Designing a minibinder against a VapC45 PIN-like domain

The target is a VapC45 PIN-like domain-containing protein from Microbacteriaceae: MKIYLDENLPYVLAEPLSVVYREHVFSTHLEEGLTGTEDIPLLTSLRARGFEAFVTRDRAQLRDPDERKAVINSGLRWVGVADKRLKGLEQITVTVATLVAGLRVVIEHAPEGPTSYALKTVQHGAGQLVTIRDIRG

Our starting design is a minibinder of 93 residues: MSRSEEIKFIVSEVRKFLAFLNTPEGKRNYEKAKAALDALLKKVESLKGFSPKQKAFLVALLNALFLIAPNPDLEFDVEEIGDGIEAYLRRTS

Co-folded model of the target and the binder:
């Protein structure tokens, strides 16, 4: 699966995710040359580049009708990560953990239509919770 | 110890750690799993042939894997993760 990490996520996440998910591709705005691209043209470009999933910290993106429509039209799996007040190494550690646990569900799920996956931030000892929804309803 | 020998050493230690985290004891015994993590992190910090960036990568990844290891539905692919870490360390040298 070819997975794009949105610019609002630390770009350094691509390497540890690539180490764990070696049969998948993780890319950022740096590798793709998409720095500062607005969301709607971004999603069109990602579809054209063969991306299959879009990972973002903007969990409210789907509440905007134009953004929601762009996500639906992109054909990408939408993966939302909670915006926690974490900094530095702790932010990297917790976000990597959340994505490693949650992306297994996203990769293994066989969606029948436009689908969102809301990842709950990993807490020590707790199971990963992923909320899967059809974006259309 | 040469840089190549240090890479082989730390990858071997990581594989042992992940294999332990896959066991029922590794998933259930927080204190033992934490002690194993801390011992491994000390070995990472002692590596002389590694950059601060490479050490920070290992610390972040190992802590992340420790946090999710108790999940009973999760089993790490020890060999693939080990190979991925080795490839990263050789590529970034």
């Amino acid at each position: 699966m070819k997975i794009y990490l949105d610019e609002n996520l630390p770009y350094v996440l691509a390497e540890p995710l690539s180490v764990v998910y070696r049969e998948h591709v993780f890319s950022t705005h740096l590798e793709e040359g998409l720095t500062g691209t607005e969301d709607i043209p971004l999603l069109t470009s990602l579809r054209a580049r063969g991306f299959e999933a879009f990972v973002t910290r903007d969990r409210a993106q789907l509440r905007d009708p134009d953004e929601r429509k762009a996500v639906i039209n992109s054909g990408l799996r939408w993966v939302g990560v909670a915006d926690k007040r974490l900094k530095g190494l702790e932010q990297i550690t917790v976000t990597v953990a959340t994505l490693v646990a949650g992306l297994r569900v996203v990769i293994e799920h066989a969606p029948e239509g436009p689908t969102s996956y809301a990842l709950k931030t990993v807490q020590h000892g707790a199971g990963q919770l992923v909320t899967i929804r059809d974006i259309r309803g | 110890m040469s840089r190549s020998e240090e890479i082989k050493f730390i990858v071997s230690e990581v594989r042992k750690f992940l294999a332990f985290l896959n066991t029922p004891e590794g998933k259930r015994n927080y204190e033992k799993a934490k002690a194993a993590l801390d011992a491994l992190l000390k070995k990472v910090e002692s590596l002389k042939g590694f950059s601060p960036k490479q050490k920070a990568f290992l610390v972040a990844l190992l802590n992340a894997l420790f946090l999710i290891a108790p999940n009973p539905d999760l089993e790490f692919d020890v060999e693939e993760i080990g190979d991925g870490i080795e490839a990263y360390l050789r590529r970034t040298s």

Let's look at the site. The target offers a mostly hydrophobic helical surface, including Pro16, Val19, Thr93, Val96, Ala97 and Val100. It also presents the charged Glu15 and Arg22, and a loop carrying His124. The binder lays its fourth helix against the hydrophobic surface, while its fifth forms salt bridges with those two charges.

All the structures here, and every judgment about binding, are computed rather than measured. Each round mutates the best design so far, which we'll call the working design.

Round 1. We change binder Leu67 to Tyr, and the predicted interface is far worse than the working design's. Leucine, on the fourth helix, sits against the target's Ala97 and His124. With tyrosine, the binder has no reliable placement at all. We can't inspect new contacts, but the larger ring with its polar hydroxyl probably doesn't fit.

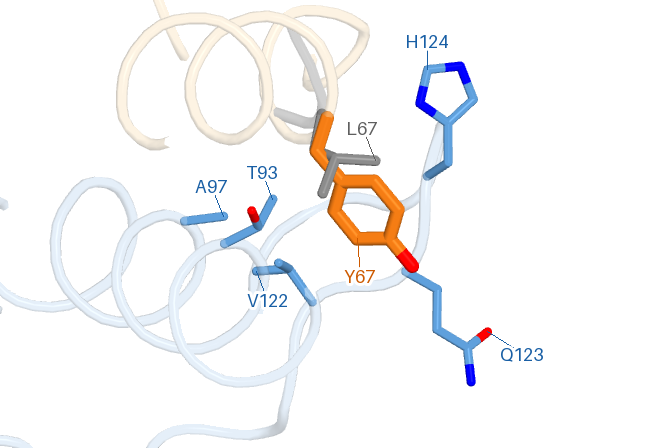
Leu67 to Tyr near target Ala97 and His124, with the old side chain gray, the new one orange and target residues blue. Each close-up shows one of several predicted models, with close polar atoms joined by dashes; only those that persist from model to model count as bonds in the text.

Round 2. With Phe57 to Ser and Leu61 to Ile, the binder is predicted to be a much weaker hit. On the fourth helix, Phe57 covers target Glu15, Pro16 and Val19, while Leu61 only grazes Pro16, Val19 and Val20. The variant can't be placed with confidence. Losing the ring is a plausible cause, though this round can't separate the mutations.

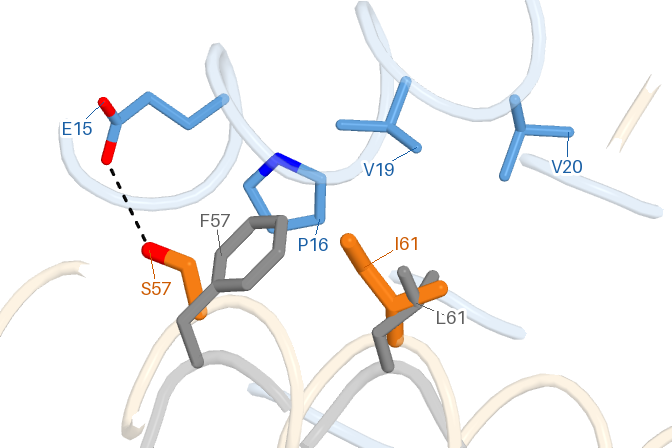
Phe57 to Ser and Leu61 to Ile beside target Glu15, Pro16, Val19 and Val20.

Round 3. For the Ala64 to His variant, predicted affinity goes down sharply. This fourth-helix alanine tucks its methyl group against target Thr93, Val96 and Ala97, and histidine leaves no convincing bound arrangement. The helices seem to approach too closely here to admit a polar ring.

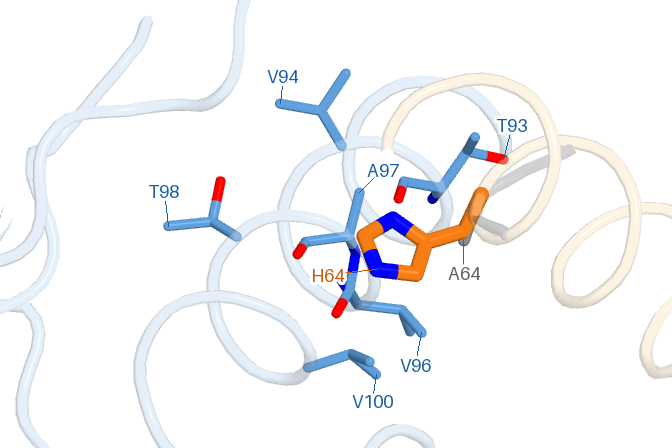
Ala64 to His, laid onto the earlier design's pose, near target Thr93, Val96 and Ala97.

Round 4. Following Phe57 to Gln, computed affinity turns out far lower. The ring that lies on target Glu15, Pro16 and Val19 is gone, and the binder's position becomes uncertain. This time the mutation stands alone, so we can infer that a flexible polar chain is a poor substitute for that broad hydrophobic face.

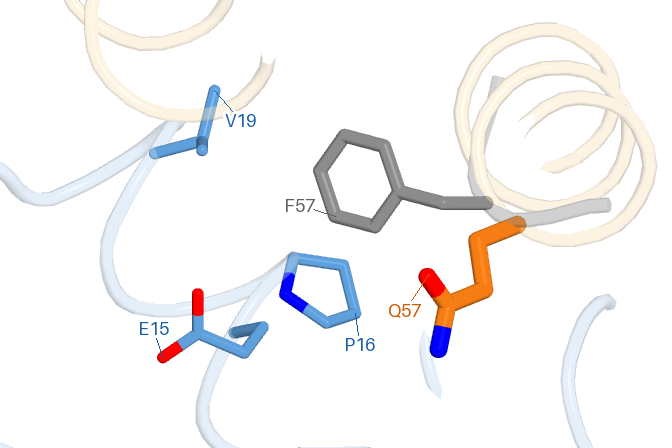
Phe57 to Gln beside target Glu15, Pro16 and Val19.

Round 5. We pair Ile68 to Tyr with Glu80 to Gln, and the modelled interface is much worse. Ile68, on the fourth helix, nestles against target Ala97, Val100 and Val122, while Glu80, on the fifth, forms a salt bridge with target Arg22. No dependable complex emerges for the variant. Crowding by tyrosine, loss of the negative charge, or both could be responsible.

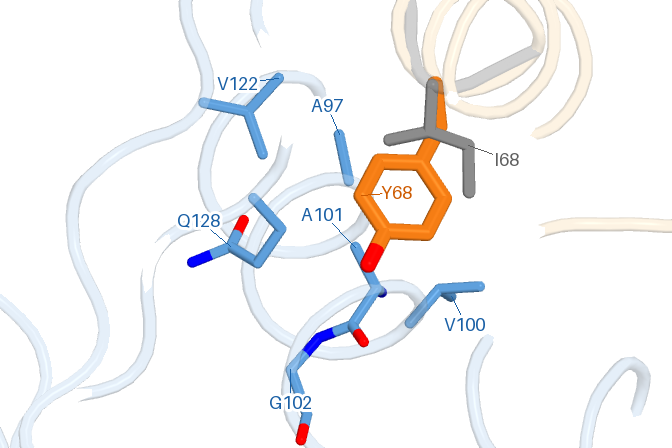
Ile68 to Tyr, laid onto the earlier design's pose, near target Ala97, Val100 and Val122.

Round 6. A binder with Phe57 to Ser and Asn63 to Tyr is expected to be a far weaker hit. We again remove the ring from target Glu15, Pro16 and Val19, and we enlarge a fourth-helix residue that only brushes target Thr93. How this variant would sit is unclear. Round 4 makes position 57 the natural suspect, but the tyrosine may contribute.

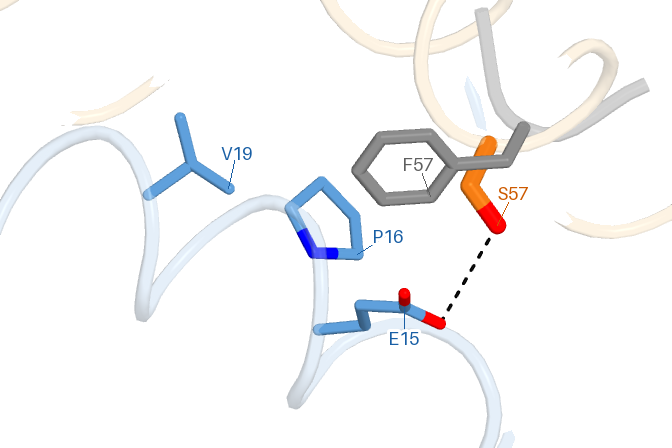
Phe57 to Ser with target Glu15, Pro16 and Val19.

Round 7. Predicted affinity for the Leu65 to Met variant goes up. Leucine, on the fourth helix, scarcely reaches target Val20 and Val100, whereas methionine settles against Val100. Elsewhere, binder Val59 picks up target Leu89. A longer, unbranched side chain may simply reach this hydrophobic surface more easily. We carry Met65 forward.

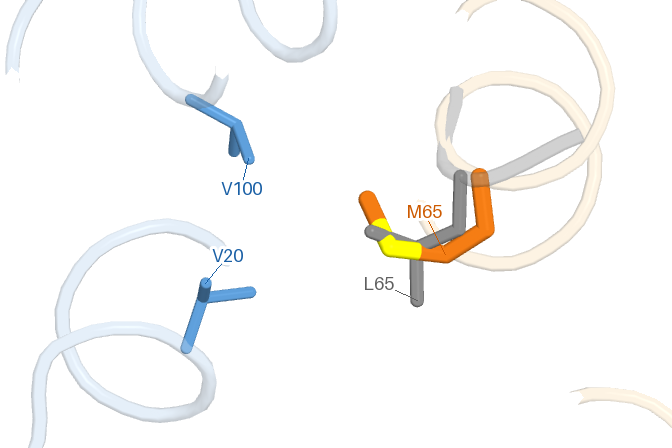
Leu65 to Met beside target Val20 and Val100.

Round 8. After Leu74 to Phe, modelled affinity turns out much higher. From a binder loop, leucine only skims target Arg104, but phenylalanine lies against Val100, Ala101 and Arg104. A flat ring plausibly suits both the small hydrophobic residues and arginine's long side chain. Binder Ile68 also gains target Ala101, and binder Asn71 now touches Leu129 and hydrogen-bonds to the backbone of Gly127. Some packing by binder Val59, Asn63 and Met65 is lost, including the contacts gained last round. Phe74 joins the working design.

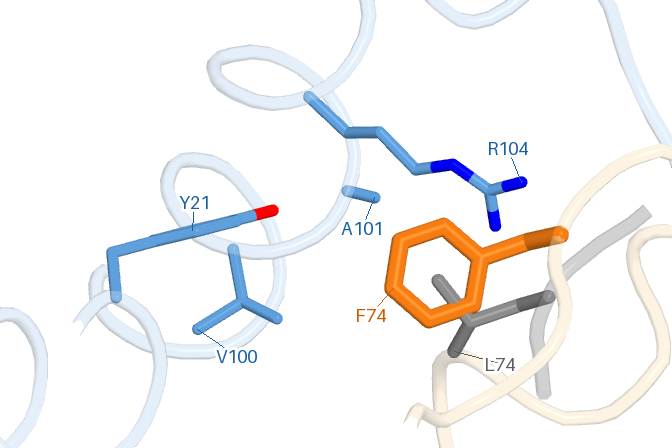
Leu74 to Phe near target Val100, Ala101 and Arg104.

Round 9. We combine Ala60 to Ile with Val78 to Glu, and the predicted interface is better than the working design's. On the fourth helix, alanine hardly reaches target Leu89, Ile92 and Thr93; isoleucine makes proper contact with the first two, though binder Ala64 loses Thr93. Position 78, on the fifth helix, has no lasting target contact before or after. The added hydrophobic packing is the more obvious explanation, but neither mutation is tested alone. We keep both.

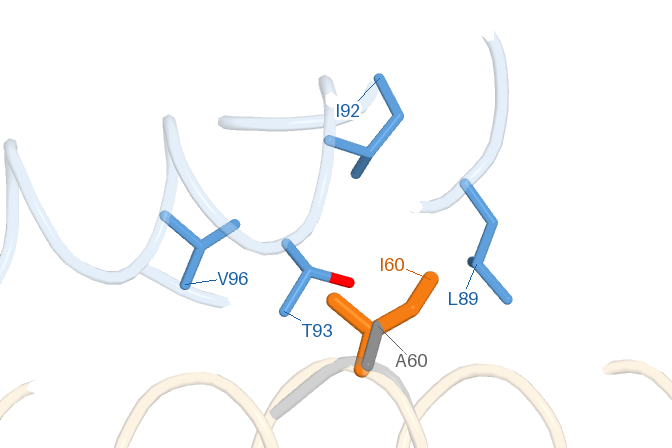
Ala60 to Ile near target Leu89, Ile92 and Thr93.

Round 10. With Asn71 to Trp, we get a much weaker predicted hit. In this binder loop, tryptophan keeps target Leu129 and adds Val122 and Ala126, but gives up the hydrogen bond to the Gly127 backbone. Binder Leu67, Pro70 and Tyr88 also lose contacts. The extra bulk apparently can't make up for a well-placed polar interaction and the packing around it.

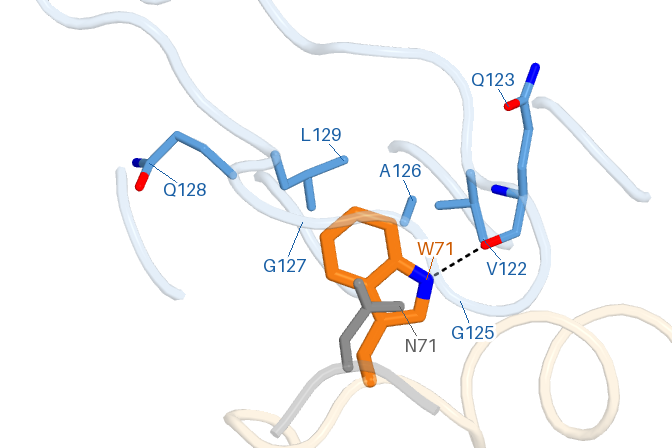
Asn71 to Trp beside target Val122, Ala126, Gly127 and Leu129.

Round 11. For Ile60 to Phe together with Ile68 to Val, predicted affinity goes down steeply. Phenylalanine keeps target Leu89 and Ile92 and spreads onto Pro16, Thr93 and Val96. The shorter valine holds Ala97 and Val100 but loses Ala101, and binder Asn71 loses its hydrogen bond. Perhaps the ring shifts the helix, or valine leaves a gap; we can't assign the loss to either.

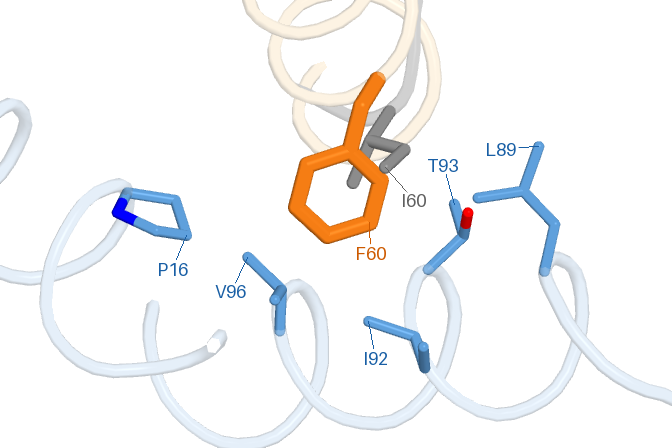
Ile60 to Phe among target Pro16, Leu89, Ile92, Thr93 and Val96.

Round 12. Following Pro70 to Ile, computed affinity turns out lower. This loop proline rests on target His124 and Gly125, and isoleucine retains only His124. Next door, binder Asn71 loses its bond to Gly127. Proline restricts the backbone, so it may be holding the loop in a shape that supports that bond.

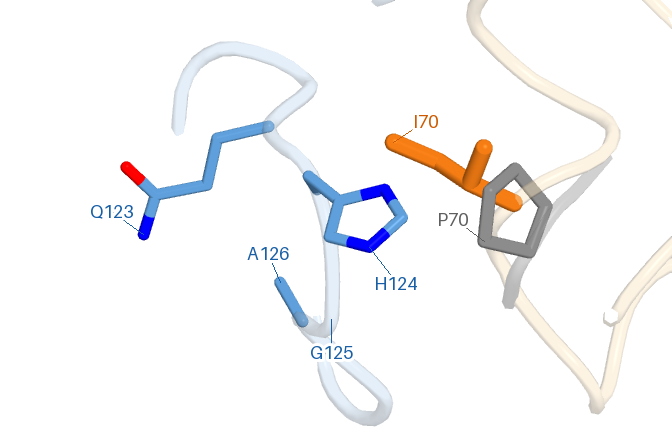
Pro70 to Ile beside target His124 and Gly125.

Round 13. We change Tyr88 to Ile, and the modelled interface is worse. From the fifth helix, tyrosine spans target Glu15 and Val19, while isoleucine reaches only Val19. Binder Leu61, Asn63 and Met65 gain contacts, but Phe66 and Leu67 let go of target His124, and Ile68 of Ala101. That pattern suggests the binder sits differently without the ring.

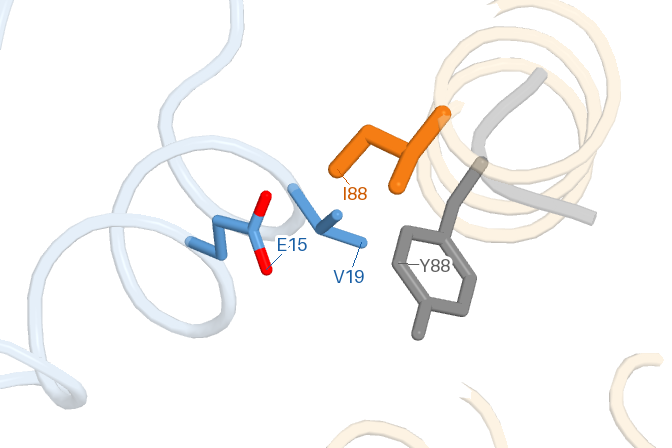
Tyr88 to Ile beside target Glu15 and Val19.

Round 14. The binder carrying Phe74 to Ser and Asp83 to Pro is predicted to be a weaker hit. Serine keeps none of the ring's packing against target Val100, Ala101 and Arg104, and binder Asn71 loses its hydrogen bond. Asp83, salt-bridged to target Arg22 at the start, by now only grazes it, as does proline. The missing ring fits what we saw in round 8, although proline could also strain the fifth helix.

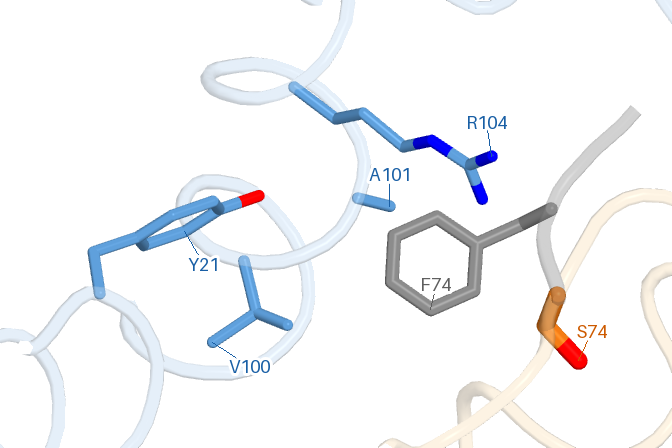
Phe74 to Ser near target Val100, Ala101 and Arg104.

Round 15. Predicted affinity for the Ile68 to Phe variant goes down a long way. Phenylalanine still touches target Val100 and Ala101 but loses Ala97. Its binder neighbor Leu67 comes away from Ala97 and His124, and Ile60 from Leu89, despite some new packing elsewhere on the helix. The ring is probably too bulky here, which would also fit the tyrosine in round 5.

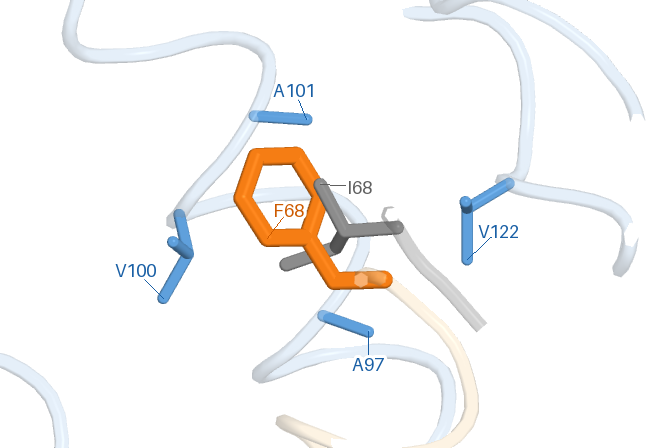
Ile68 to Phe among target Ala97, Val100, Ala101 and Val122.

Round 16. After Tyr88 to Gln, expected affinity turns out far lower. Glutamine stays against target Glu15 and even hydrogen-bonds to it, but loses Val19. As with isoleucine at this position, binder Phe66 and Leu67 leave His124, and here Ile60 also leaves Leu89. The new hydrogen bond seems poor compensation for the ring's broad packing.

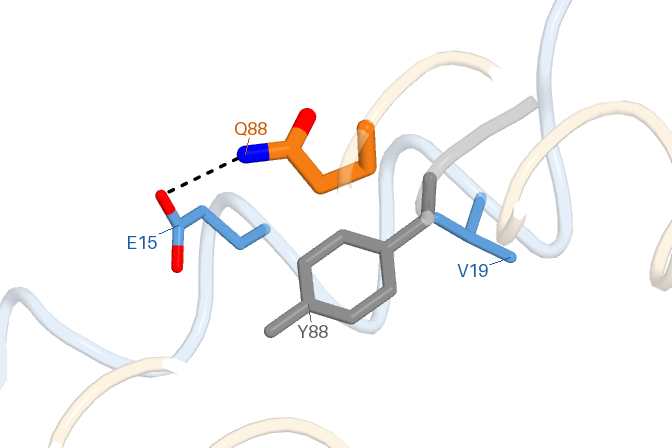
Tyr88 to Gln beside target Glu15 and Val19.

Round 17. We change Pro70 to Tyr, and the predicted interface is worse than the working design's. Like isoleucine, tyrosine keeps target His124 while losing Gly125, and the bond from binder Asn71 to Gly127 disappears. Binder Phe66 and Leu67 lose His124 too. Such different replacements sharing the same losses in the loop points to proline's shape as the useful feature.

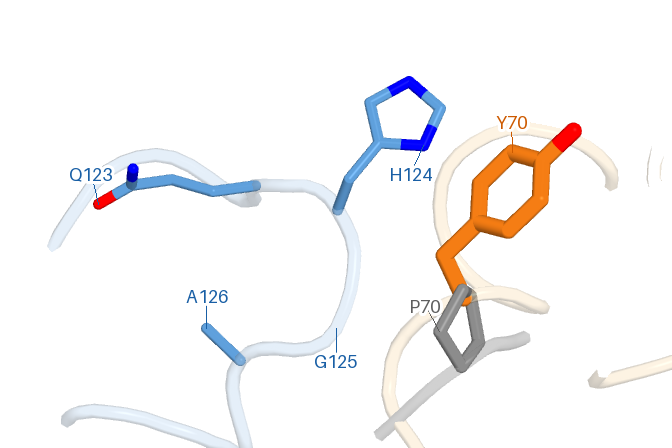
Pro70 to Tyr beside target His124 and Gly125.

The best design overall is therefore the one from round 9, predicted to bind far better than the start and with a confidently modelled interface. It carries Ala60 to Ile, Leu65 to Met, Leu74 to Phe and Val78 to Glu.

Here is its sequence: MSRSEEIKFIVSEVRKFLAFLNTPEGKRNYEKAKAALDALLKKVESLKGFSPKQKAFLVILLNAMFLIAPNPDFEFDEEEIGDGIEAYLRRTS

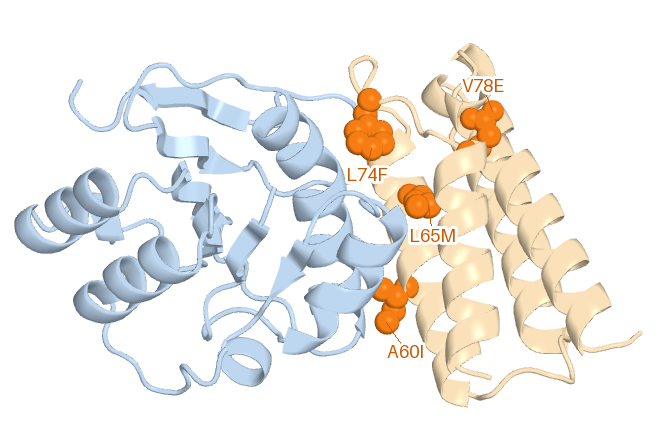
The whole final complex, with the target pale blue, the binder pale orange and the side chains that differ from the start as orange spheres.

So what does this target want from a binder? The predictions favor a hydrophobic fourth helix with carefully sized side chains: a ring at 57 over target Pro16 and Val19, a small alanine at 64, a flexible methionine at 65, and aliphatic Leu67 and Ile68 around target Ala97. Isoleucine at 60 appears to suit target Leu89 and Ile92, though its benefit is seen only alongside Glu78.

In the binder's loop, they favor proline at 70, asparagine at 71 to bond with the target backbone, and phenylalanine at 74 against target Val100, Ala101 and Arg104. On the fifth helix, they favor tyrosine at 88. Binder Glu80 and Arg91 keep salt bridges to target Arg22 and Glu15, though neither is tested alone.

What the predictions disfavor is putting rings at binder positions 64, 67 or 68, removing them from 57, 74 or 88, and trading the loop's shape and hydrogen bond for extra bulk.